# Reading a nanobody interface, change by change

An aspartate sits on a helix among methionines, a negative charge in otherwise greasy surroundings. It marks the site on our target, a cyanophage outer membrane protein-like beta-barrel domain-containing protein from Vibrio.

Target sequence: MIKTISLASVLLFSSVAMAGLSGPYATVSSNSTMTGGSYASKDAALQVGRNMIMDVNGMSSIELSRNVRWDTNDQVDITSFELLNSQVALQEIVTSEGAIAYQPVISVSYEYRARDRD

Our binder is a nanobody of 123 residues, which begins as: DVQLVESGGGLVQPGGSLRLSCAASGRTFSTFSMGWFRQAPGKEREFIGAISWSGLTPYYALSEYGRFTISRDNSKNTLYLQMNSLRPEDTAVYYCAASYLLEMKGEENVDYWGQGTLVTVSS

The two are predicted to dock like this:
């Protein structure tokens, strides 16, 4: 009991010692989407989607925090944003002229740290 | 701050071409997605297209139908809009826009605006 509690307490406070004290922050995971333009060709739409994924993968934490749609009353650490996954899928749309077009849709999974303001 | 200054507007006959430029100063140009909007008399400002900070591929609003080309030269801190086959309905004030966001679709995503340059397409 005491030894197990001390080991568990040490392991929990190892993250405190390792990270410096980050206080009562908790990790939040979320998702966001981005879209490119529309293209008559699937190949063109996919190439744009690949290019957008390269731009997303190169983002700093602060850039990522601006580009994903997070909405919370909590205090957010904008330096803690991390990309977990990004992928592109094509959305097929019908234009107002009746033509078929393809739109790259980038799905972004990310996490950040936040704490209750009170 | 970033200052954006458009140039290249003017009077052109239908079927003609114009190339608009937007010179950026203040902050590093390569940190922004750049885009073009226009506002015709009596209408709301509409998105034309944008290009990411990497310059890999521009993208356009569907309404442009291939007559306009957006490009950027990060070594010159300049954004371009090439407009071909101009029509009287292209008459508008054209605005350069910059955003920290990768995705620029509407005015709510724009961080900095230029003052605009007038394009008049008339015979």
């Amino acid at each position: 009991m005491i030894k197990t509690i001390s080991l568990a307490s040490v392991l929990l406070f190892s993250s405190v010692a390792m990270a410096g004290l980050s206080g009562p922050y908790a990790t939040v995971s979320s998702n966001s989407t981005m879209t490119g333009g529309s293209y008559a060709s699937k190949d063109a739409a996919l190439q744009v989607g690949r290019n957008m994924i390269m731009d997303v993968n190169g983002m700093s934490s602060i850039e990522l925090s601006r580009n994903v749609r997070w909405d919370t009353n909590d205090q957010v650490d904008i330096t803690s944003f991390e990309l977990l996954n990004s992928q592109v899928a094509l959305q097929e749309i019908v234009t107002s002229e009746g033509a078929i077009a393809y739109q790259p849709v980038i799905s972004v999974s990310y996490e950040y740290r936040a704490r209750d303001r009170d | 701050d970033v200052q954006l200054v458009e140039s290249g507007g003017g009077l052109v006959q239908p079927g003609g071409s114009l190339r608009l430029s937007c010179a950026a100063s203040g902050r590093t140009f390569s940190t922004f997605s750049m885009g073009w909007f226009r506002q015709a008399p009596g209408k709301e400002r509409e998105f034309i297209g944008a290009i990411s900070w990497s310059g890999l591929t521009p993208y356009y609003a569907l309404s442009e139908y291939g007559r306009f080309t957006i490009s950027r030269d990060n070594s010159k801190n300049t954004l371009y809009l090439q407009m071909n086959s101009l029509r009287p309905e292209d008459t508008a004030v054209y605005y350069c826009a910059a955003s920290y966001l990768l995705e620029m679709k509407g005015e709510e995503n724009v961080d900095y605006w230029g003052q605009g340059t007038l394009v008049t397409v008339s015979s």

Every structure and effect on binding here comes from computation rather than experiment. Numbering is sequential along each chain, with no antibody scheme. Each design is made from, and compared with, the best so far, which we call the parent sequence.

## Y100A

Problem: Tell me what Y100A, in the binder's CDR3 loop, does to predicted affinity.

Solution: It lowers it. Tyr100 rests against the target's Arg66, whereas alanine offers only a backbone hydrogen bond to the target's Asn67. The ring probably gives the long arginine a surface that a methyl group cannot. We keep tyrosine.

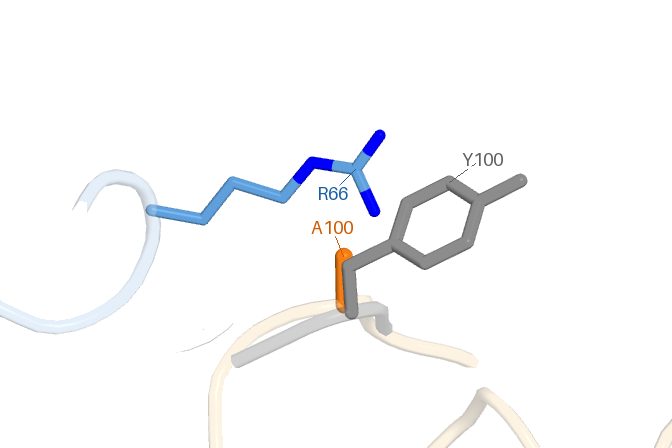
Y100A beside Arg66, with the old side chain in gray, the new one in orange and the target in blue. The close-ups each come from a single predicted structure, whose polar contacts are dashed; the description keeps to bonds found in a majority of the models.

## W53Y

Problem: Briefly, W53Y in CDR2 and predicted binding?

Solution: It impairs it. Trp53 lies against the target's Met59, which tyrosine only grazes. The smaller ring seems to give up hydrophobic contact for nothing in return, so the parent sequence stands.

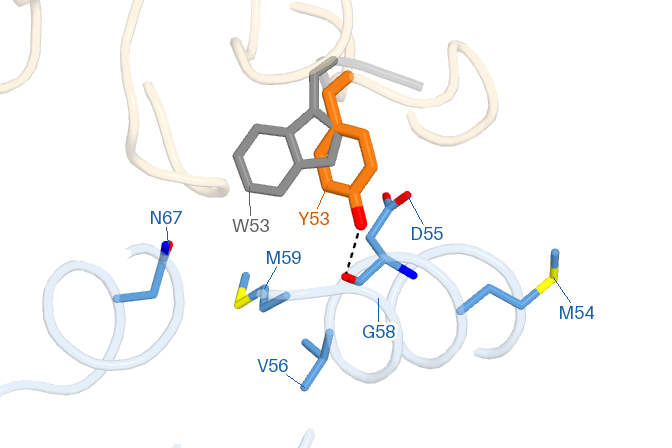
W53Y near the target's Asp55, Met59 and Asn67.

## L101A

Problem: Is the L101A variant predicted to bind more strongly or more weakly than the parent sequence?

Solution: Far more weakly. Leu101, in CDR3, leans on the target's Arg66 and Asn67. With alanine the binder cannot be placed reliably, so lost packing is only a plausible explanation. We discard the change.

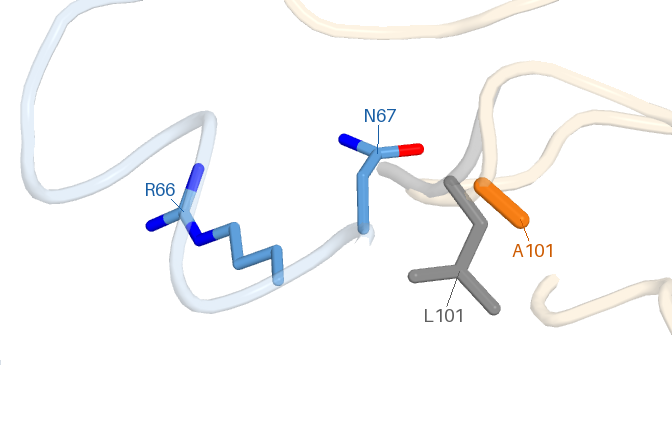
L101A with the target's Arg66 and Asn67.

## L101Y

Problem: What does L101Y do to computed affinity?

Solution: It lowers it. Tyrosine still meets the target's Arg66, but trades Asn67 for Arg69. A rigid ring may fit this helix end less comfortably than leucine does, and we leave it behind.

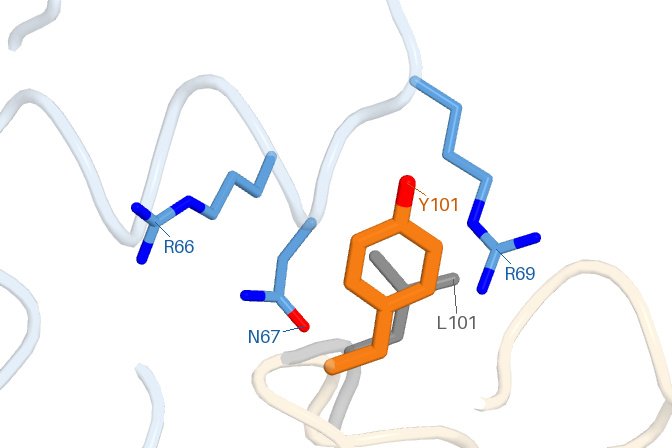
L101Y with the target's Arg66, Asn67 and Arg69.

## E103T

Problem: In brief, E103T and modelled binding?

Solution: It impairs it. Glu103, in CDR3, lies along the target's Met34 and hydrogen-bonds to the backbone and side chain of Thr35. Threonine merely brushes the target's Thr35, Met52 and Asn67, and is probably too short to grip that strand. The binder's Lys105 gains a bond to the Thr35 backbone, but glutamate stays.

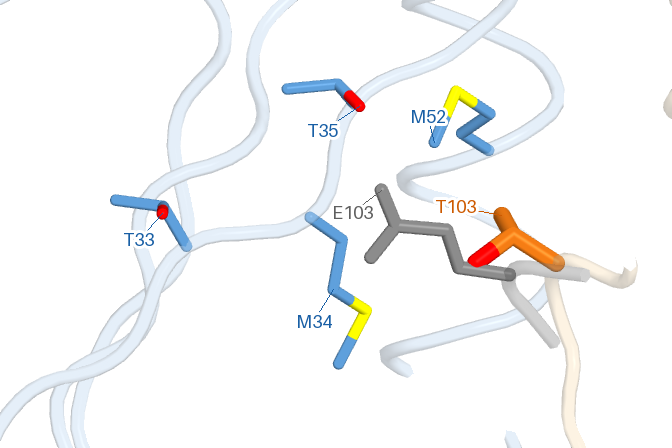
E103T beside the target's Met34, Thr35 and Met52.

## L102V

Problem: Should we expect L102V to give a stronger or weaker binder than the parent sequence?

Solution: Much weaker, by prediction. Leu102, in CDR3, nestles among the target's Met52, Asp55 and Met59, with its backbone hydrogen-bonded to Asn67. Valine yields no trustworthy arrangement to inspect, but it may be too short to fill this space. Leucine remains.

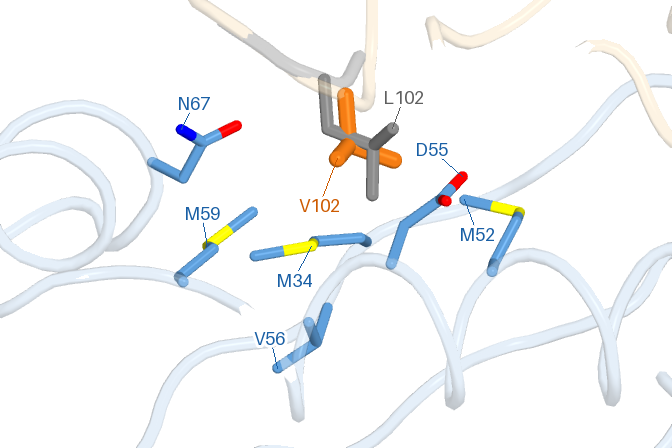
L102V among the target's Met52, Asp55, Met59 and Asn67.

## S52T

Problem: Tell me how S52T, in CDR2, affects predicted affinity.

Solution: It lowers it. Serine and threonine each hydrogen-bond to the target's Asp55, so the contacts do not explain the difference. We retain serine.

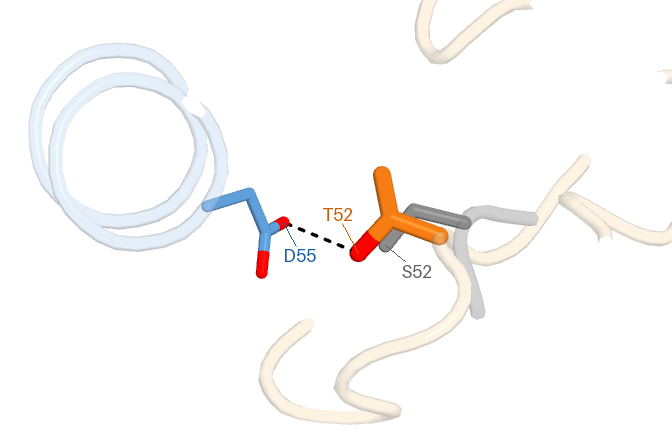
S52T beside the target's Asp55.

## L102R

Problem: Briefly, L102R and computed binding?

Solution: It impairs it severely. Leucine's contacts with the target's Met52, Asp55 and Met59 give way to a complex too uncertain to read. Despite the nearby aspartate, a long, charged side chain probably suits the methionines poorly. The parent sequence holds.

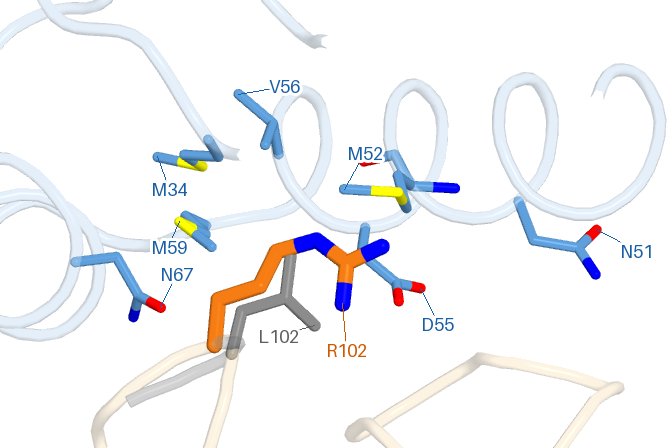
L102R with the target's Met34, Met52, Asp55 and Met59.

## L102Y

Problem: Is the L102Y variant a stronger or weaker predicted binder than the parent sequence?

Solution: Far weaker. Tyrosine keeps leucine's partners and even adds a hydrogen bond to the target's Asp55, so contacts alone cannot account for the loss. Together with valine and arginine, it suggests a space particular about size and shape. We keep leucine.

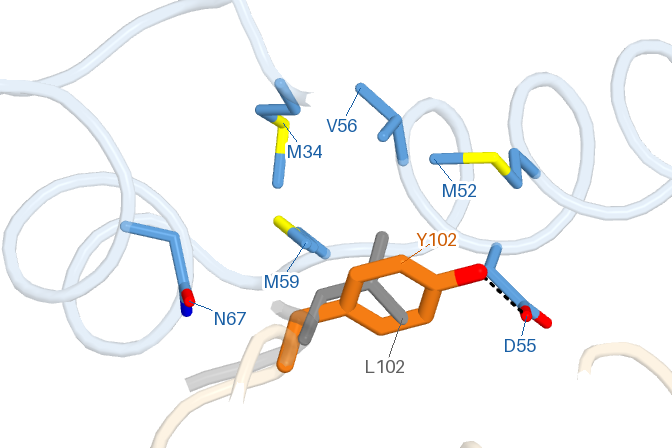
L102Y among the target's Met52, Asp55, Met59 and Asn67.

## W53K and L101R

Problem: Tell me what W53K and L101R together do to predicted affinity.

Solution: They raise it. Lys53 exchanges tryptophan's packing against the target's Met59 for a salt bridge with Glu63. Arg101 exchanges leucine's packing against the target's Arg66 and Asn67 for a hydrogen bond to the Arg66 backbone, though it approaches the like charge of Arg69.

Elsewhere, the binder's Tyr60 gains backbone hydrogen bonds to the target's Ser38 and Tyr39, and Leu102 reaches the target's Met34. The new contacts plausibly outweigh any repulsion, but neither change can take the credit alone. Both enter the parent sequence.

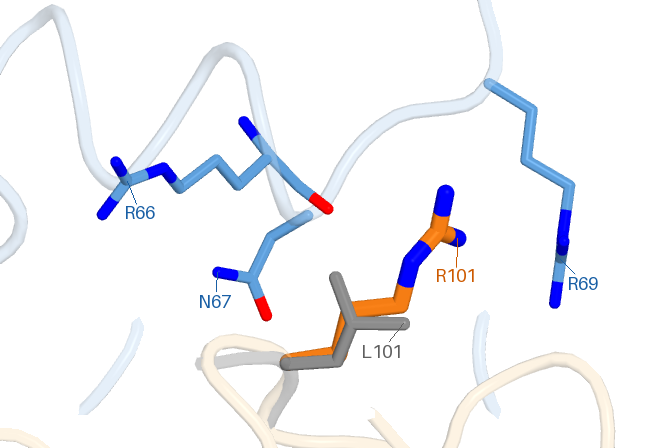
L101R with the target's Arg66, Asn67 and Arg69.

## E103D

Problem: In short, E103D and expected binding?

Solution: It impairs it. Aspartate preserves contact with the target's Met34 and the Thr35 backbone, but loses the bond to the Thr35 side chain. New packing of the binder's Arg101 against the target's Arg66 does not make up the difference. Since charge is unchanged, reach seems to matter, and glutamate stays.

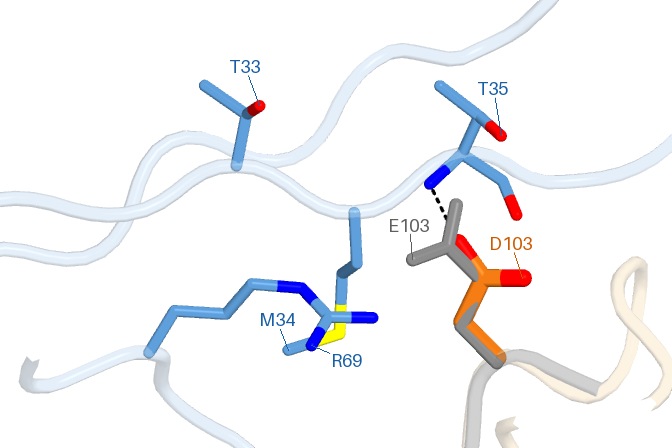
E103D near the target's Met34, Thr35 and Arg69.

## L56I

Problem: Is the L56I variant modelled as a stronger or weaker binder than the parent sequence?

Solution: Stronger. This CDR2 position keeps its backbone hydrogen bond to the target's Asn51 and its contact with Met54, and now also presses against Asn51 and Asp55. Branching nearer the backbone may seat the side chain more snugly on the helix. We carry Ile56 forward.

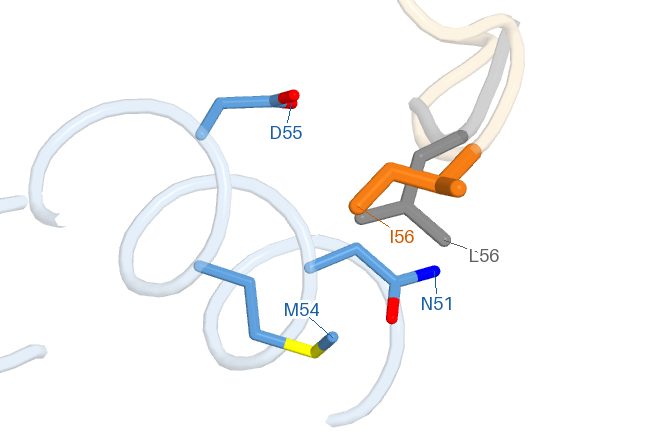
L56I beside the target's Asn51, Met54 and Asp55.

## Y100I

Problem: What does Y100I do to predicted affinity?

Solution: It lowers it sharply. Isoleucine retains the packing on the target's Arg66 and the backbone bond to Asn67, and adds contact with Glu63. Yet the binder's Tyr60 loses its bonds to the target's Ser38 and Tyr39, and Leu102 parts from the target's Met34. Perhaps the ring helps set the angle of the whole binder. Tyr100 remains.

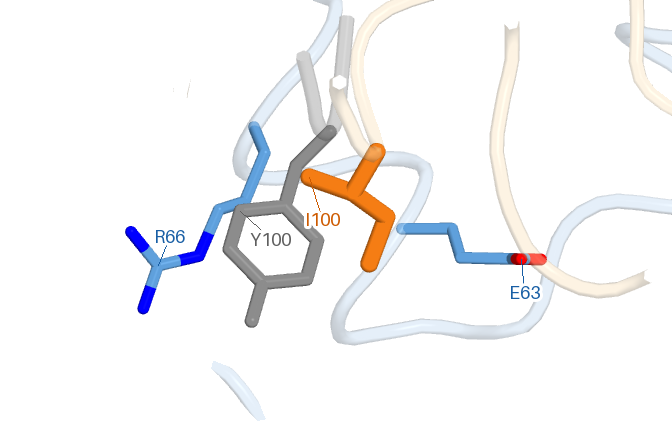
Y100I with the target's Glu63 and Arg66.

## S52H and Y100D

Problem: Briefly, S52H plus Y100D and computed binding?

Solution: They impair it greatly. In the parent sequence, Ser52 bonds to the target's Asp55, while Tyr100 engages the target's Arg66 and Asn67. The variant has no dependable placement. Histidine may crowd the helix, and aspartate lacks tyrosine's ring, but we cannot divide the blame. Neither is kept.

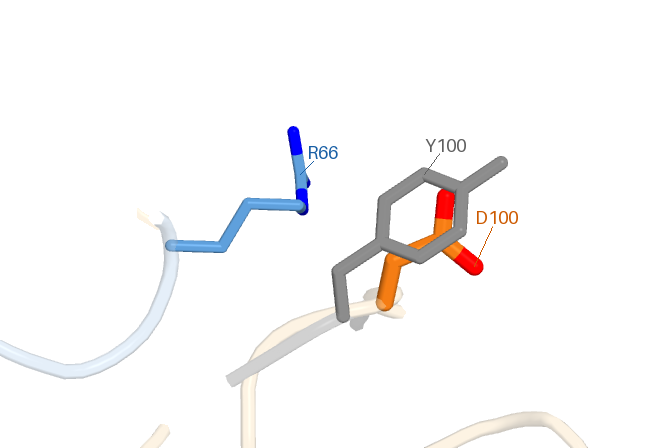
Y100D beside the target's Arg66.

## P58T

Problem: Is the P58T variant predicted to be a stronger or weaker binder than the parent sequence?

Solution: Stronger. At this CDR2 position, proline and threonine alike only skim the target's Tyr39 and Val48. The differences lie nearby: the binder's Thr57 gains a hydrogen bond to the target's Met52 backbone, and its Ser63 pairs backbone to backbone with the target's Ser38 and rests on Tyr39.

Meanwhile, the binder's Leu62 and Leu102 lose contact with the target's Ser38 and Asp55, respectively. Removing proline's constraint may let the neighbouring backbone settle differently. Thr58 joins the parent sequence.

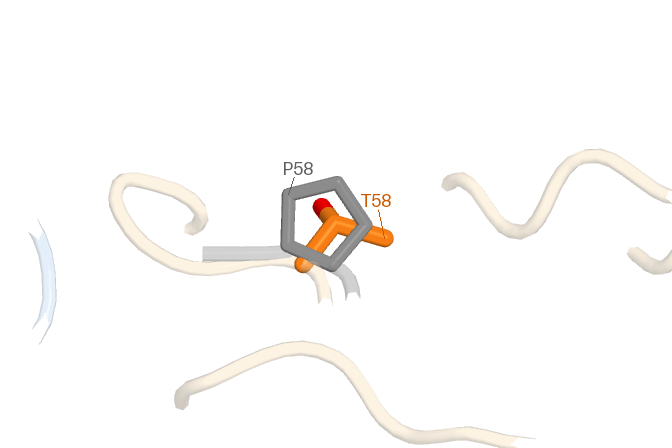
P58T, with no target residue close enough to be drawn.

## Y59F

Problem: Tell me what Y59F, in CDR2, does to modelled affinity.

Solution: It lowers it. Phenylalanine keeps tyrosine's contact with the target's Gly36 and adds Val48 and Met52. The binder's Leu102 regains the target's Asp55, and its Lys105 bonds to the target's Thr35.

However, the binder's Thr57 and Leu102 lose packing against the target's Met52 and Met34, respectively, and its Tyr60 loses the backbone pairing with the target's Ser38. The hydroxyl may help hold this region in register, though it makes no hydrogen bond to the target. We keep tyrosine.

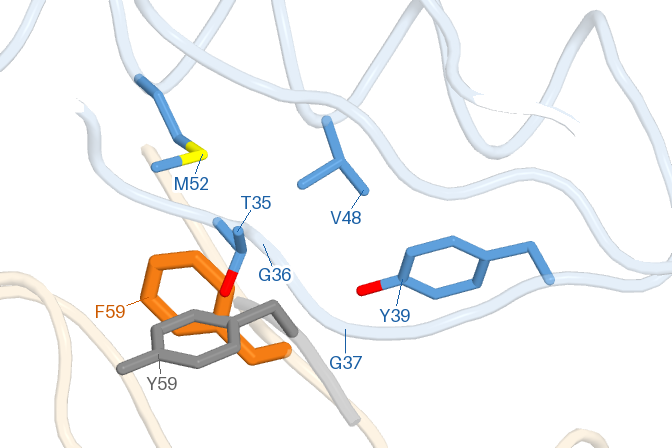
Y59F near the target's Gly36, Val48 and Met52.

## What this target wants

The best design carries W53K, L56I, P58T and L101R. It is predicted to bind far better than the starting nanobody, and its interface is modelled with confidence.

Its sequence: DVQLVESGGGLVQPGGSLRLSCAASGRTFSTFSMGWFRQAPGKEREFIGAISKSGITTYYALSEYGRFTISRDNSKNTLYLQMNSLRPEDTAVYYCAASYRLEMKGEENVDYWGQGTLVTVSS

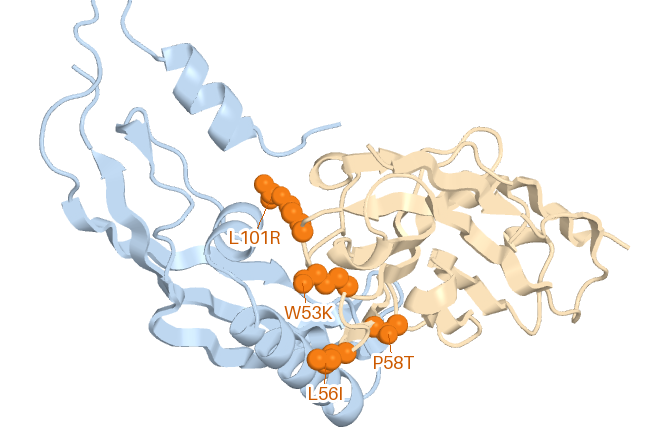
The whole final complex, with the target in pale blue, the binder in pale orange and the side chains that differ from the start as orange spheres.

In CDR3, the predictions favor leucine at 102, among the target's Met34, Met52 and Met59. They prefer tyrosine at 100, against the target's Arg66, and glutamate at 103, long enough to engage the target's Thr35 fully. Arginine at 101, bonded to the target's Arg66 backbone, is favored jointly with lysine at CDR2 position 53, opposite the target's Glu63.

Elsewhere in CDR2, the favored design meets the target's Asp55 with the small hydroxyl side chains of Ser52, Ser54 and Thr57, although only Ser52 is tested against alternatives. The predictions also prefer isoleucine at 56 along the helix, threonine over proline at 58, and tyrosine at 59. The framework's Tyr60 and Ser63 hold the target's Ser38 loop through their backbones.

The predictions argue most strongly against valine, arginine or tyrosine at 102, alanine at 101 and isoleucine at 100, and they also discourage shortening Glu103 or enlarging Ser52. They caution, too, against judging a change by its own new contacts, since a local gain can come with losses across the interface.